The starting design was an antibody Fv directed at a P-II family nitrogen regulator from a Dehalococcoidia bacterium.

Target sequence: MIKIEAVIKPEKATEIGMALMDAGVGGYFLSNVTGKGNEKGIEVTTGGTKKFRRATVPKTIITTVVDESQKEMVISILLKNAKTGDGEIGDGKIFISNVEEVIRVRTNERGKEAL

Starting design: VH: EVQLVQSGAEVKKPGASVKVSCKASGYTIIDYWMYWVRQAPGQGLEWIGEIKPFDGSTNFNEKFKSRATLTVDTSTSTAYLELSSLRSEDTAVYYCARGFVLRYWGQGTLVTVSS VL: DIQMTQSPSSLSASVGDRVTITCKASQNVKSVLAWFQQKPGKAPKGLIYSASRLQSGVPSRFSGSGSGTDFTLTISSLQPEDFATYYCQQQYSDLWTFGQGTKVEIK

In silico complex, binder last:
Amino acid sequence: MIKIEAVIKPEKATEIGMALMDAGVGGYFLSNVTGKGNEKGIEVTTGGTKKFRRATVPKTIITTVVDESQKEMVISILLKNAKTGDGEIGDGKIFISNVEEVIRVRTNERGKEAL
Amino acid sequence: EVQLVQSGAEVKKPGASVKVSCKASGYTIIDYWMYWVRQAPGQGLEWIGEIKPFDGSTNFNEKFKSRATLTVDTSTSTAYLELSSLRSEDTAVYYCARGFVLRYWGQGTLVTVSS
Amino acid sequence: DIQMTQSPSSLSASVGDRVTITCKASQNVKSVLAWFQQKPGKAPKGLIYSASRLQSGVPSRFSGSGSGTDFTLTISSLQPEDFATYYCQQQYSDLWTFGQGTKVEIK
Repeated sequence: MIKIEAVIKPEKATEIGMALMDAGVGGYFLSNVTGKGNEKGIEVTTGGTKKFRRATVPKTIITTVVDESQKEMVISILLKNAKTGDGEIGDGKIFISNVEEVIRVRTNERGKEAL
Repeated sequence: EVQLVQSGAEVKKPGASVKVSCKASGYTIIDYWMYWVRQAPGQGLEWIGEIKPFDGSTNFNEKFKSRATLTVDTSTSTAYLELSSLRSEDTAVYYCARGFVLRYWGQGTLVTVSS
Repeated sequence: DIQMTQSPSSLSASVGDRVTITCKASQNVKSVLAWFQQKPGKAPKGLIYSASRLQSGVPSRFSGSGSGTDFTLTISSLQPEDFATYYCQQQYSDLWTFGQGTKVEIK
């Protein structure tokens, strides 16, 4: 089983979630986070001469666990959303990891059946 | 009961423009990507482009990019394809379709371009 | 551009026959491939997505297989309503492309 986590713009979460569900993904999670990447720094002066930069922006992590046969379709959906041109700053990132086992807490089902 | 109902057949002369409508019902049009596909008589299917109604962003088959415009009017739940500088080879049935897996299709709109 | 080539261009078959249609991509499309059925005068109908997953409401006699560049649509026991033209489509690249179609005719 594969866990896919995509860092996306918060305003894209609904349409990406709907595209995943429409394509037969069993479910997904959204987490609101702040992230740092390529940034337009904010230089501020406090107490006269001090400078510092704030570089975090609001992001959403959309997370789904899918069977291997769904992996590439999920990636293609996520990439199609992110490609609004030449891949602008903040278009997102996709993290792919193996999931050793999924266990449904209510029933103790394991593996694909627990999804 | 998702439905996509398209405007009626059009006859145009070369050099004119056509605007095909696709009225959506049974879902919230802003939440799903809309795709446009055409089929010349006796020929296969050709992807034209897509619109993401939430922010109006579009992607096009490069073949159509200079002549095609996709829009959505959320107040009437209607998507539009406008194709300009029509040629005889633009004679086709034009379809709208919803979702990455193209599960829901409009009935098609025949556009005939003849002198 | 990723070219999609279907084989055969047409075939004749009888009710009950097992029918196999192939689709070859000019480049690796992973498993991001769909199959459609189209009857004359109608819009296409989705059958298979992600190479092997059935669309909702599609009979289990339809199946898809393959990955990379070589894909197959199989109808295990052809029914009268299955006489149609079938198209494959890759959705892997930014430019979506369809195969040229395979017409399945009654023998």

All structures and binding outcomes described here were computed by a structure prediction model, and none was tested in an assay. Residues are numbered sequentially along each chain, and antibody residues are marked heavy or light.

The Fv sat across a mostly helical surface. Target Lys80 formed a salt bridge with heavy Glu50 and was surrounded by heavy Trp33, heavy Phe100 and light Trp96. Further salt bridges joined heavy Asp55 to target Lys12, heavy Arg98 to target Asp22, and light Asp94 to target Lys83. Heavy Tyr32 and Val101 lay along the target helix running through Met18 to Ala23, while the light chain covered target Ser69, Gln70, Glu72 and Met73.

## Candidate 1

Heavy Asp55→Glu + light Ser31→Asn was favored over the start by the calculation and became the incumbent. The longer glutamate kept the salt bridge to target Lys12, although it approached the like charge of target Glu15. The asparagine hydrogen-bonded to the backbone of target Ser69, a residue the serine had only grazed, and heavy Trp33 gained packing against target Glu15. Neither swap could be credited alone.

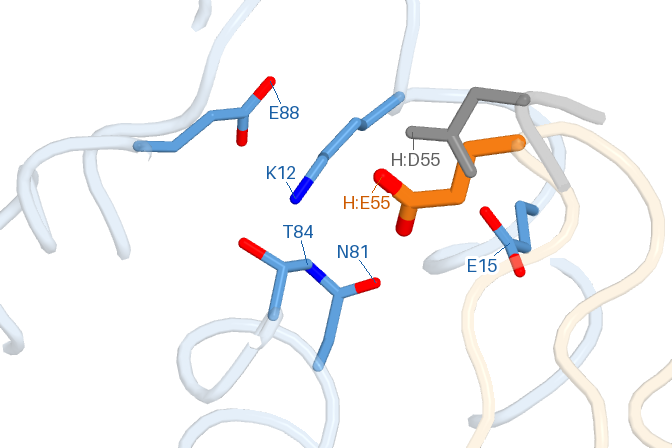
Heavy Asp55→Glu near target Lys12, Glu15 and Thr84, with the old side chain in gray, the new one in orange and target residues in blue. The close-ups each come from a single predicted structure, whose polar contacts are dashed; the text follows the consensus of the predictions, so the two can differ.

## Candidate 2

The calculation strongly disfavored heavy Phe54→Trp + light Val32→Ala. In the incumbent, the phenylalanine rested on target Glu11 and the valine on target Glu72 and Met73. The candidate could not be placed reliably, so its contacts were unknown. Trimming the valine may have removed useful packing, or the larger ring may have fitted poorly.

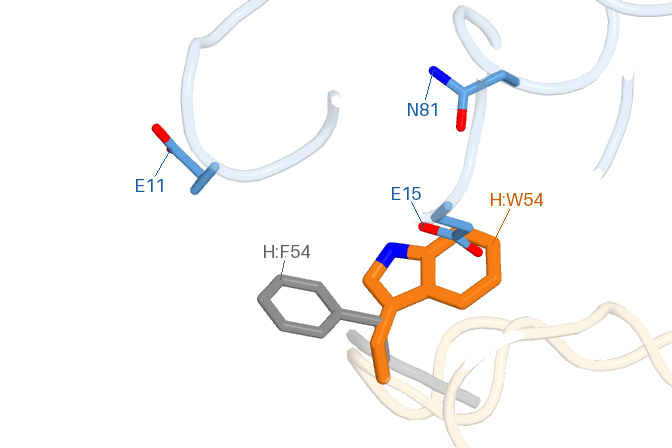
Heavy Phe54→Trp, overlaid on the incumbent's pose, with target Glu11, Glu15 and Asn81.

## Candidate 3

With light Lys30→Arg, the Fv was predicted to bind more weakly. Both side chains were positive and both lay against target Glu72, so the contacts did not explain the difference.

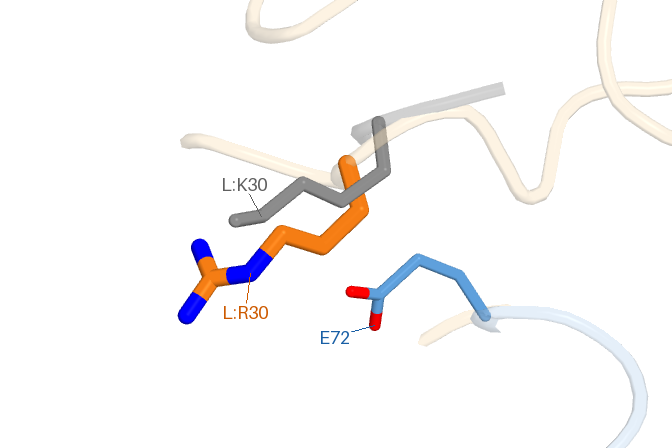
Light Lys30→Arg beside target Glu72.

## Candidate 4

Heavy Phe100→Ser was disfavored. The CDR-H3 ring had spanned target Met73, Ser76, Ile77 and Lys80. Of these, serine retained only Ile77, while adding a hydrogen bond to the backbone of target Ala19. Heavy Trp33 also lost contact with target Ile77, and light Tyr49 with target Met73. The polar bond apparently could not replace broad nonpolar coverage of the helix.

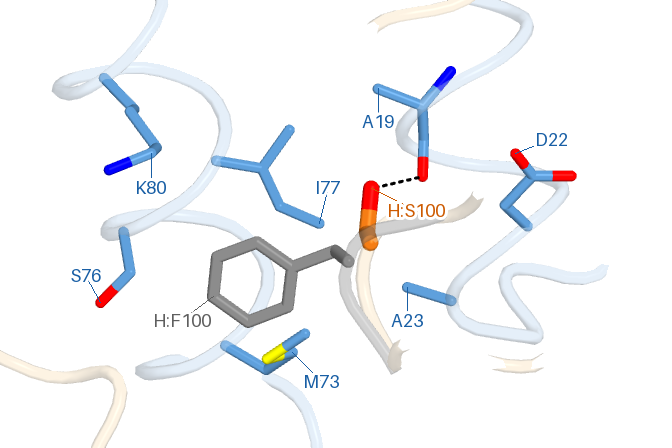
Heavy Phe100→Ser among target Ala19, Met73, Ser76, Ile77 and Lys80.

## Candidate 5

Weaker binding was predicted for heavy Arg98→Trp + heavy Tyr104→Arg. The salt bridge from heavy position 98 to target Asp22 gave way to a glancing contact, and the new arginine found no stable partner where the tyrosine had brushed that aspartate. Heavy Arg103 and the backbone of heavy Phe100 engaged target Asp22 instead. However, heavy Tyr32 lost its packing there and heavy Phe100 left target Lys80, losses that may have outweighed the gains.

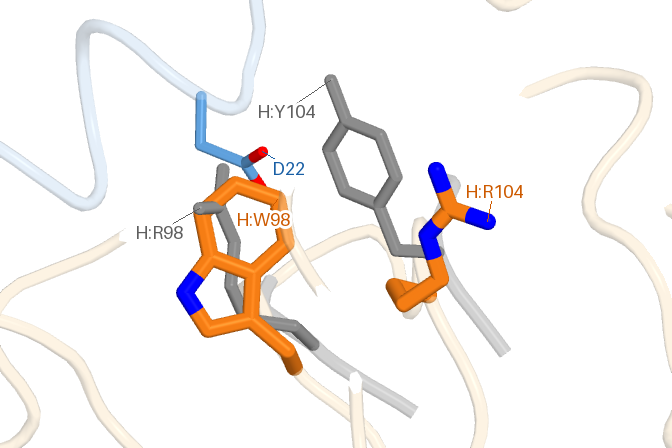
Heavy Arg98→Trp + heavy Tyr104→Arg around target Asp22.

## Candidate 6

Heavy Glu50→Tyr + light Asp94→Glu was predicted to bind far more weakly, and the model found no dependable pose. The original acids had paired with target Lys80 and Lys83, respectively. Because the light swap preserved its charge, removing the counter-charge to target Lys80 seemed the likelier cause, although the swaps were not tested apart.

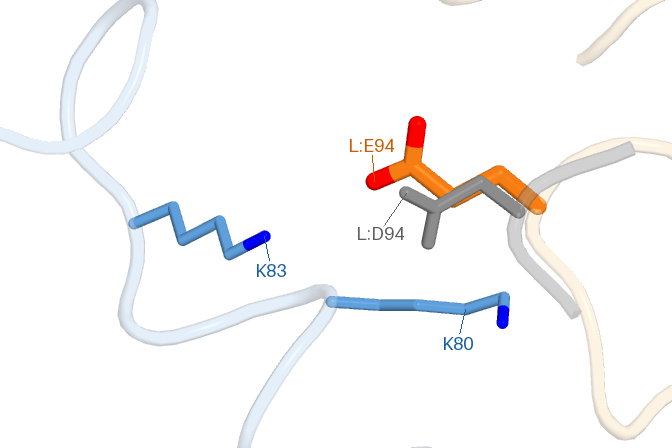
Light Asp94→Glu with target Lys80 and Lys83.

## Candidate 7

The pair heavy Arg98→Tyr + heavy Gly99→Glu was strongly disfavored. Both original residues had held target Asp22, the arginine through a salt bridge and the glycine through a backbone hydrogen bond. The new arrangement was too uncertain to read, but removing a positive charge and adding a negative one beside an aspartate would be expected to cause repulsion. Losing glycine may also have strained the loop.

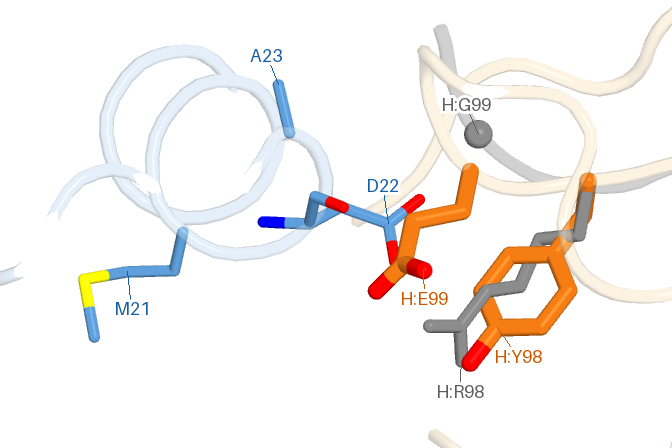
Heavy Arg98→Tyr + heavy Gly99→Glu, overlaid on the incumbent's pose, with target Met21, Asp22 and Ala23.

## Candidate 8

The calculation disfavored light Asn31→His. Histidine kept the hydrogen bond to the backbone of target Ser69, added one to the backbone of target Glu72, and lay against target Ser69, Lys71 and Glu72. These richer contacts did not account for the result, and showed that touching more of the target need not improve a prediction.

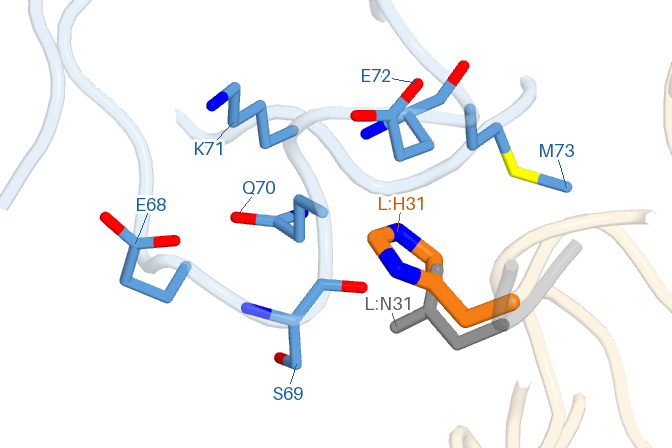
Light Asn31→His along target Glu68 to Met73.

## Candidate 9

Much weaker binding was predicted for light Asn31→Gly + light Val32→Thr, which yielded no trustworthy pose. Glycine removed the side chain that had bonded to target Ser69, and threonine put a hydroxyl where valine had met target Glu72 and Met73. A more flexible CDR-L1 with less nonpolar surface was a plausible explanation.

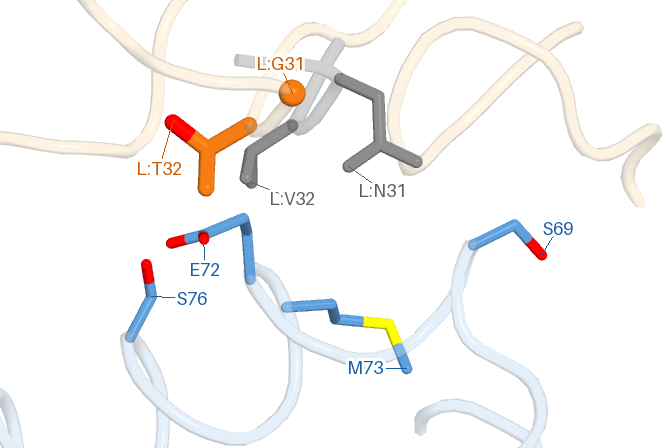
Light Asn31→Gly + light Val32→Thr with target Ser69, Glu72, Met73 and Ser76.

## Candidate 10

Heavy Tyr32→Ser + heavy Phe54→Trp was disfavored relative to the incumbent. Serine exchanged the tyrosine's packing on target Met18 and Asp22 for a hydrogen bond to that aspartate. Whereas phenylalanine had touched target Glu11, tryptophan lay on target Glu15 and Met18 and hydrogen-bonded to the former. Nearby, heavy Lys52 formed a salt bridge with target Glu15, while heavy Trp33 lost its contacts with target Glu15 and Ile77. The tryptophan swap had now appeared in two disfavored candidates, but never alone.

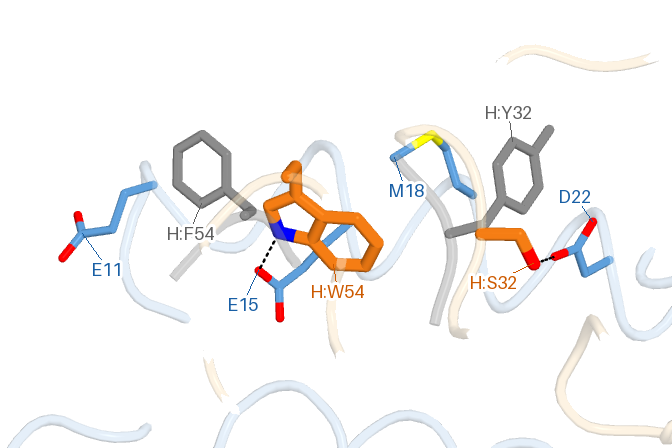
Heavy Tyr32→Ser + heavy Phe54→Trp with target Glu11, Glu15, Met18 and Asp22.

## Candidate 11

For light Tyr49→Arg + light Trp96→Glu, predicted binding was far weaker. The framework tyrosine had covered target Met73, and the CDR-L3 tryptophan had flanked target Lys80. The model did not settle on a pose. Glutamate might seem a natural partner for lysine, but burying new charges in place of aromatic rings probably cost both packing and favorable hydration.

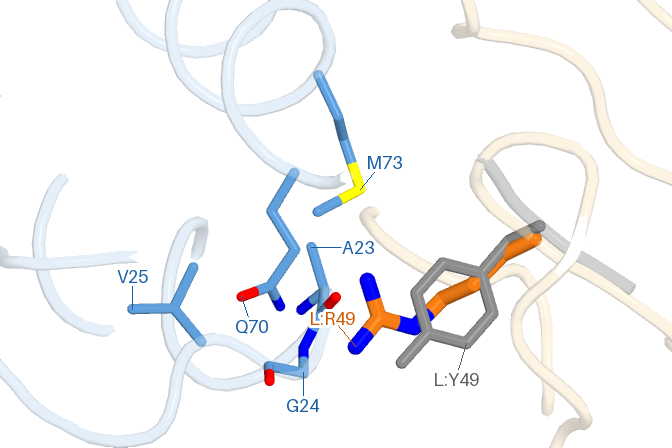
Light Tyr49→Arg, overlaid on the incumbent's pose, near target Ala23, Gln70 and Met73.

## Candidate 12

Light Lys30→Arg + light Tyr92→Arg was disfavored by a wide margin. The lysine had rested on target Glu72, while the tyrosine had only skimmed target Glu72 and Ser76. No reliable pose emerged to explain the drop. The first swap had already been disfavored alone, and the tyrosine may additionally have helped support the light-chain loops.

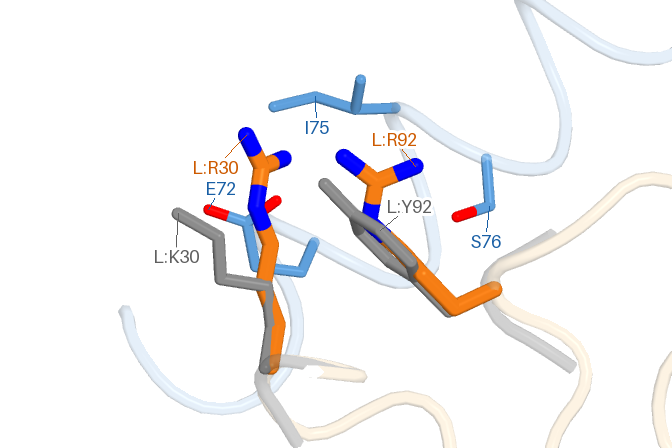
Light Lys30→Arg + light Tyr92→Arg, overlaid on the incumbent's pose, with target Glu72, Ile75 and Ser76.

## Candidate 13

Heavy Tyr32→Leu was predicted to bind more tightly and joined the swaps of candidate 1 in a new incumbent. Where tyrosine had contacted target Met18 and Asp22, leucine packed against target Met18 and Ala19, suggesting that a compact aliphatic group suited this nonpolar patch. Heavy Lys52 gained a salt bridge to target Glu15 and a hydrogen bond to the backbone of target Asn81, though it neared the positive target Lys12. Heavy Trp33 lost its contacts with target Glu15 and Ile77. Similar shifts had occurred in candidate 10, so they were unlikely to explain the gain by themselves.

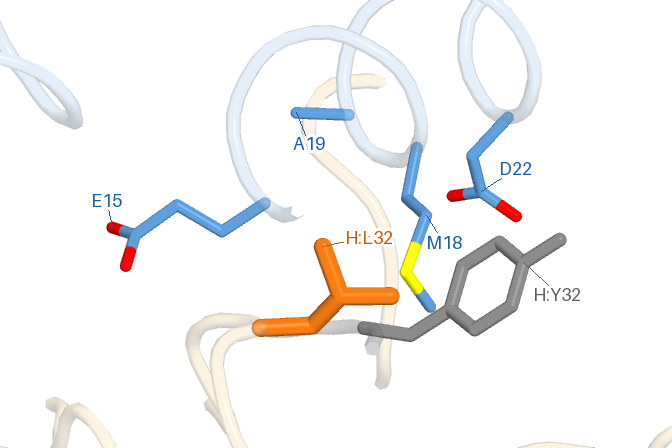
Heavy Tyr32→Leu with target Glu15, Met18, Ala19 and Asp22.

## Candidate 14

The calculation favored heavy Trp33→Tyr + heavy Val101→Ile, and both swaps entered the incumbent. Tyrosine preserved the tryptophan's packing against target Lys80, hydrogen-bonded to that residue's backbone and also contacted target Asn81. Isoleucine sat on target Ala23, as valine had. Heavy Lys52 gained packing on target Asn81 and a bond to the backbone of target Lys83, whereas heavy Arg98 lost its salt bridge to target Asp22.

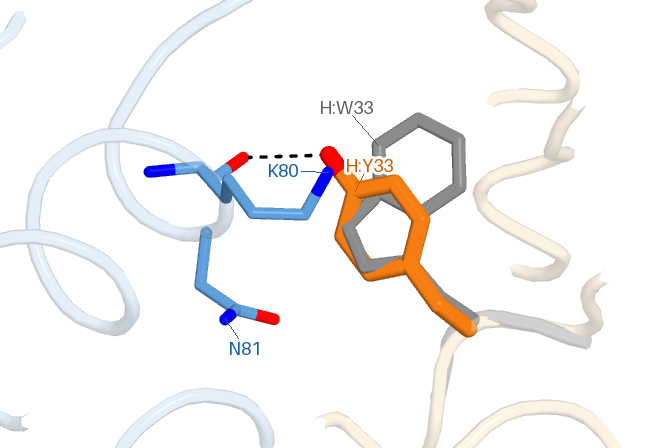
Heavy Trp33→Tyr beside target Lys80 and Asn81.

## Candidate 15

The reversal heavy Ile101→Val was predicted to bind more weakly. Contact with target Ala23 persisted, but heavy Arg103 lost the salt bridge it made to target Asp22 in the incumbent, and heavy Lys52 lost its bond to target Lys83. This isolated a contribution from isoleucine, whose extra carbon may have seated CDR-H3 better against the small alanine.

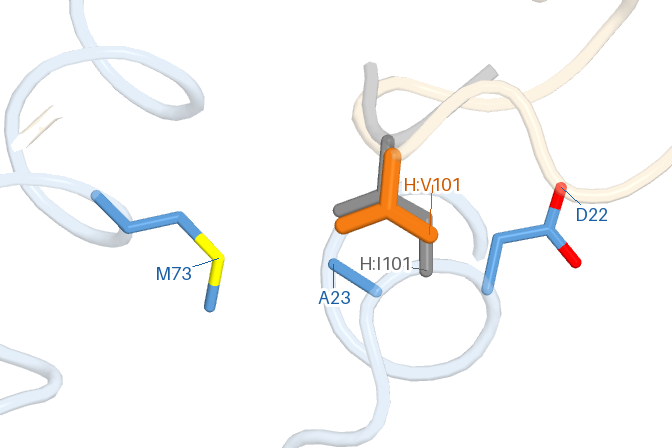
Heavy Ile101→Val with target Asp22, Ala23 and Met73.

## Candidate 16

Heavy Ser57→Glu + light Asn31→Thr was disfavored by the calculation. Glutamate reached the backbone of target Gly85 from a position with no lasting contact before, but threonine lost the asparagine's hydrogen bond to target Ser69. Light Ser50 picked up contacts with target Ser69 and Met73, while heavy Tyr33 let go of target Asn81 and heavy Arg103 of target Asp22. The new contacts apparently did not repay these losses.

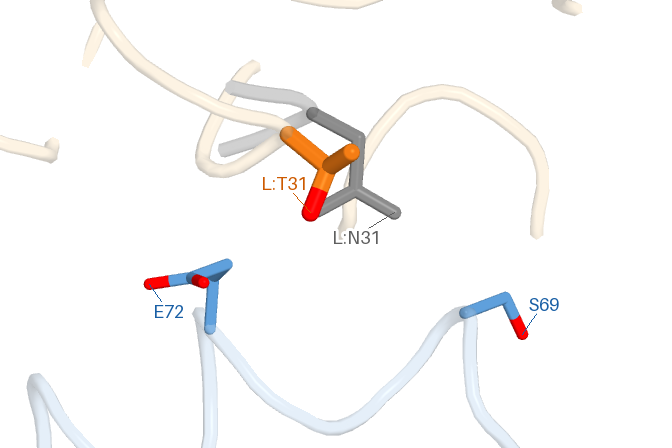
Light Asn31→Thr near target Ser69 and Glu72.

## The resulting design

Candidate 14 was the best overall. It carried heavy Tyr32→Leu + heavy Trp33→Tyr + heavy Asp55→Glu + heavy Val101→Ile + light Ser31→Asn and was strongly favored over the start, although confidence in its modelled interface was only moderate.

Final design: VH: EVQLVQSGAEVKKPGASVKVSCKASGYTIIDLYMYWVRQAPGQGLEWIGEIKPFEGSTNFNEKFKSRATLTVDTSTSTAYLELSSLRSEDTAVYYCARGFILRYWGQGTLVTVSS VL: DIQMTQSPSSLSASVGDRVTITCKASQNVKNVLAWFQQKPGKAPKGLIYSASRLQSGVPSRFSGSGSGTDFTLTISSLQPEDFATYYCQQQYSDLWTFGQGTKVEIK

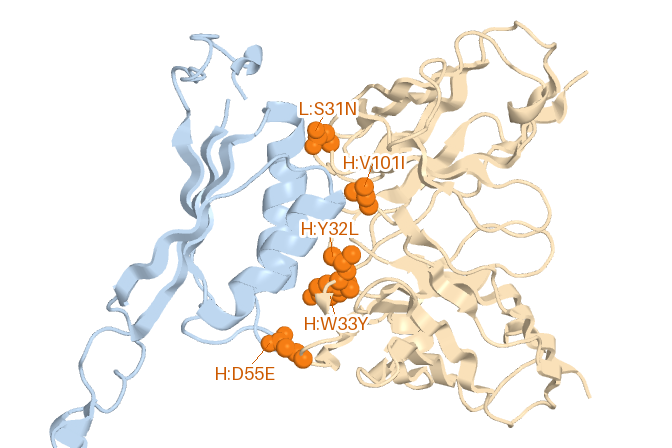
The final complex, with the target in pale blue, the Fv in pale orange and side chains that differ from the start as orange spheres.

For this target, the predictions favored a nonpolar center: phenylalanine at heavy 100 across target Met73, Ser76, Ile77 and Lys80, leucine at heavy 32 on target Met18 and Ala19, and isoleucine at heavy 101 on target Ala23. A single swap supported each of these choices.

Around that center, the favored design matched the target's charges, with heavy Glu50 at target Lys80, heavy Glu55 at target Lys12, heavy Lys52 at target Glu15 and heavy Arg103 at target Asp22, although no pairing was tested in isolation. Heavy Tyr33 and light Asn31 supplied hydrogen bonds to the target backbone, and light Lys30, Val32 and Tyr49 covered target Glu72 and Met73.

The predictions argued against serine at heavy 100, arginine at light 30 and histidine at light 31. Paired swaps also cautioned, less specifically, against removing the acid beside target Lys80, adding an acid near target Asp22, making light Val32 smaller or more polar, and replacing interface aromatics with charged residues.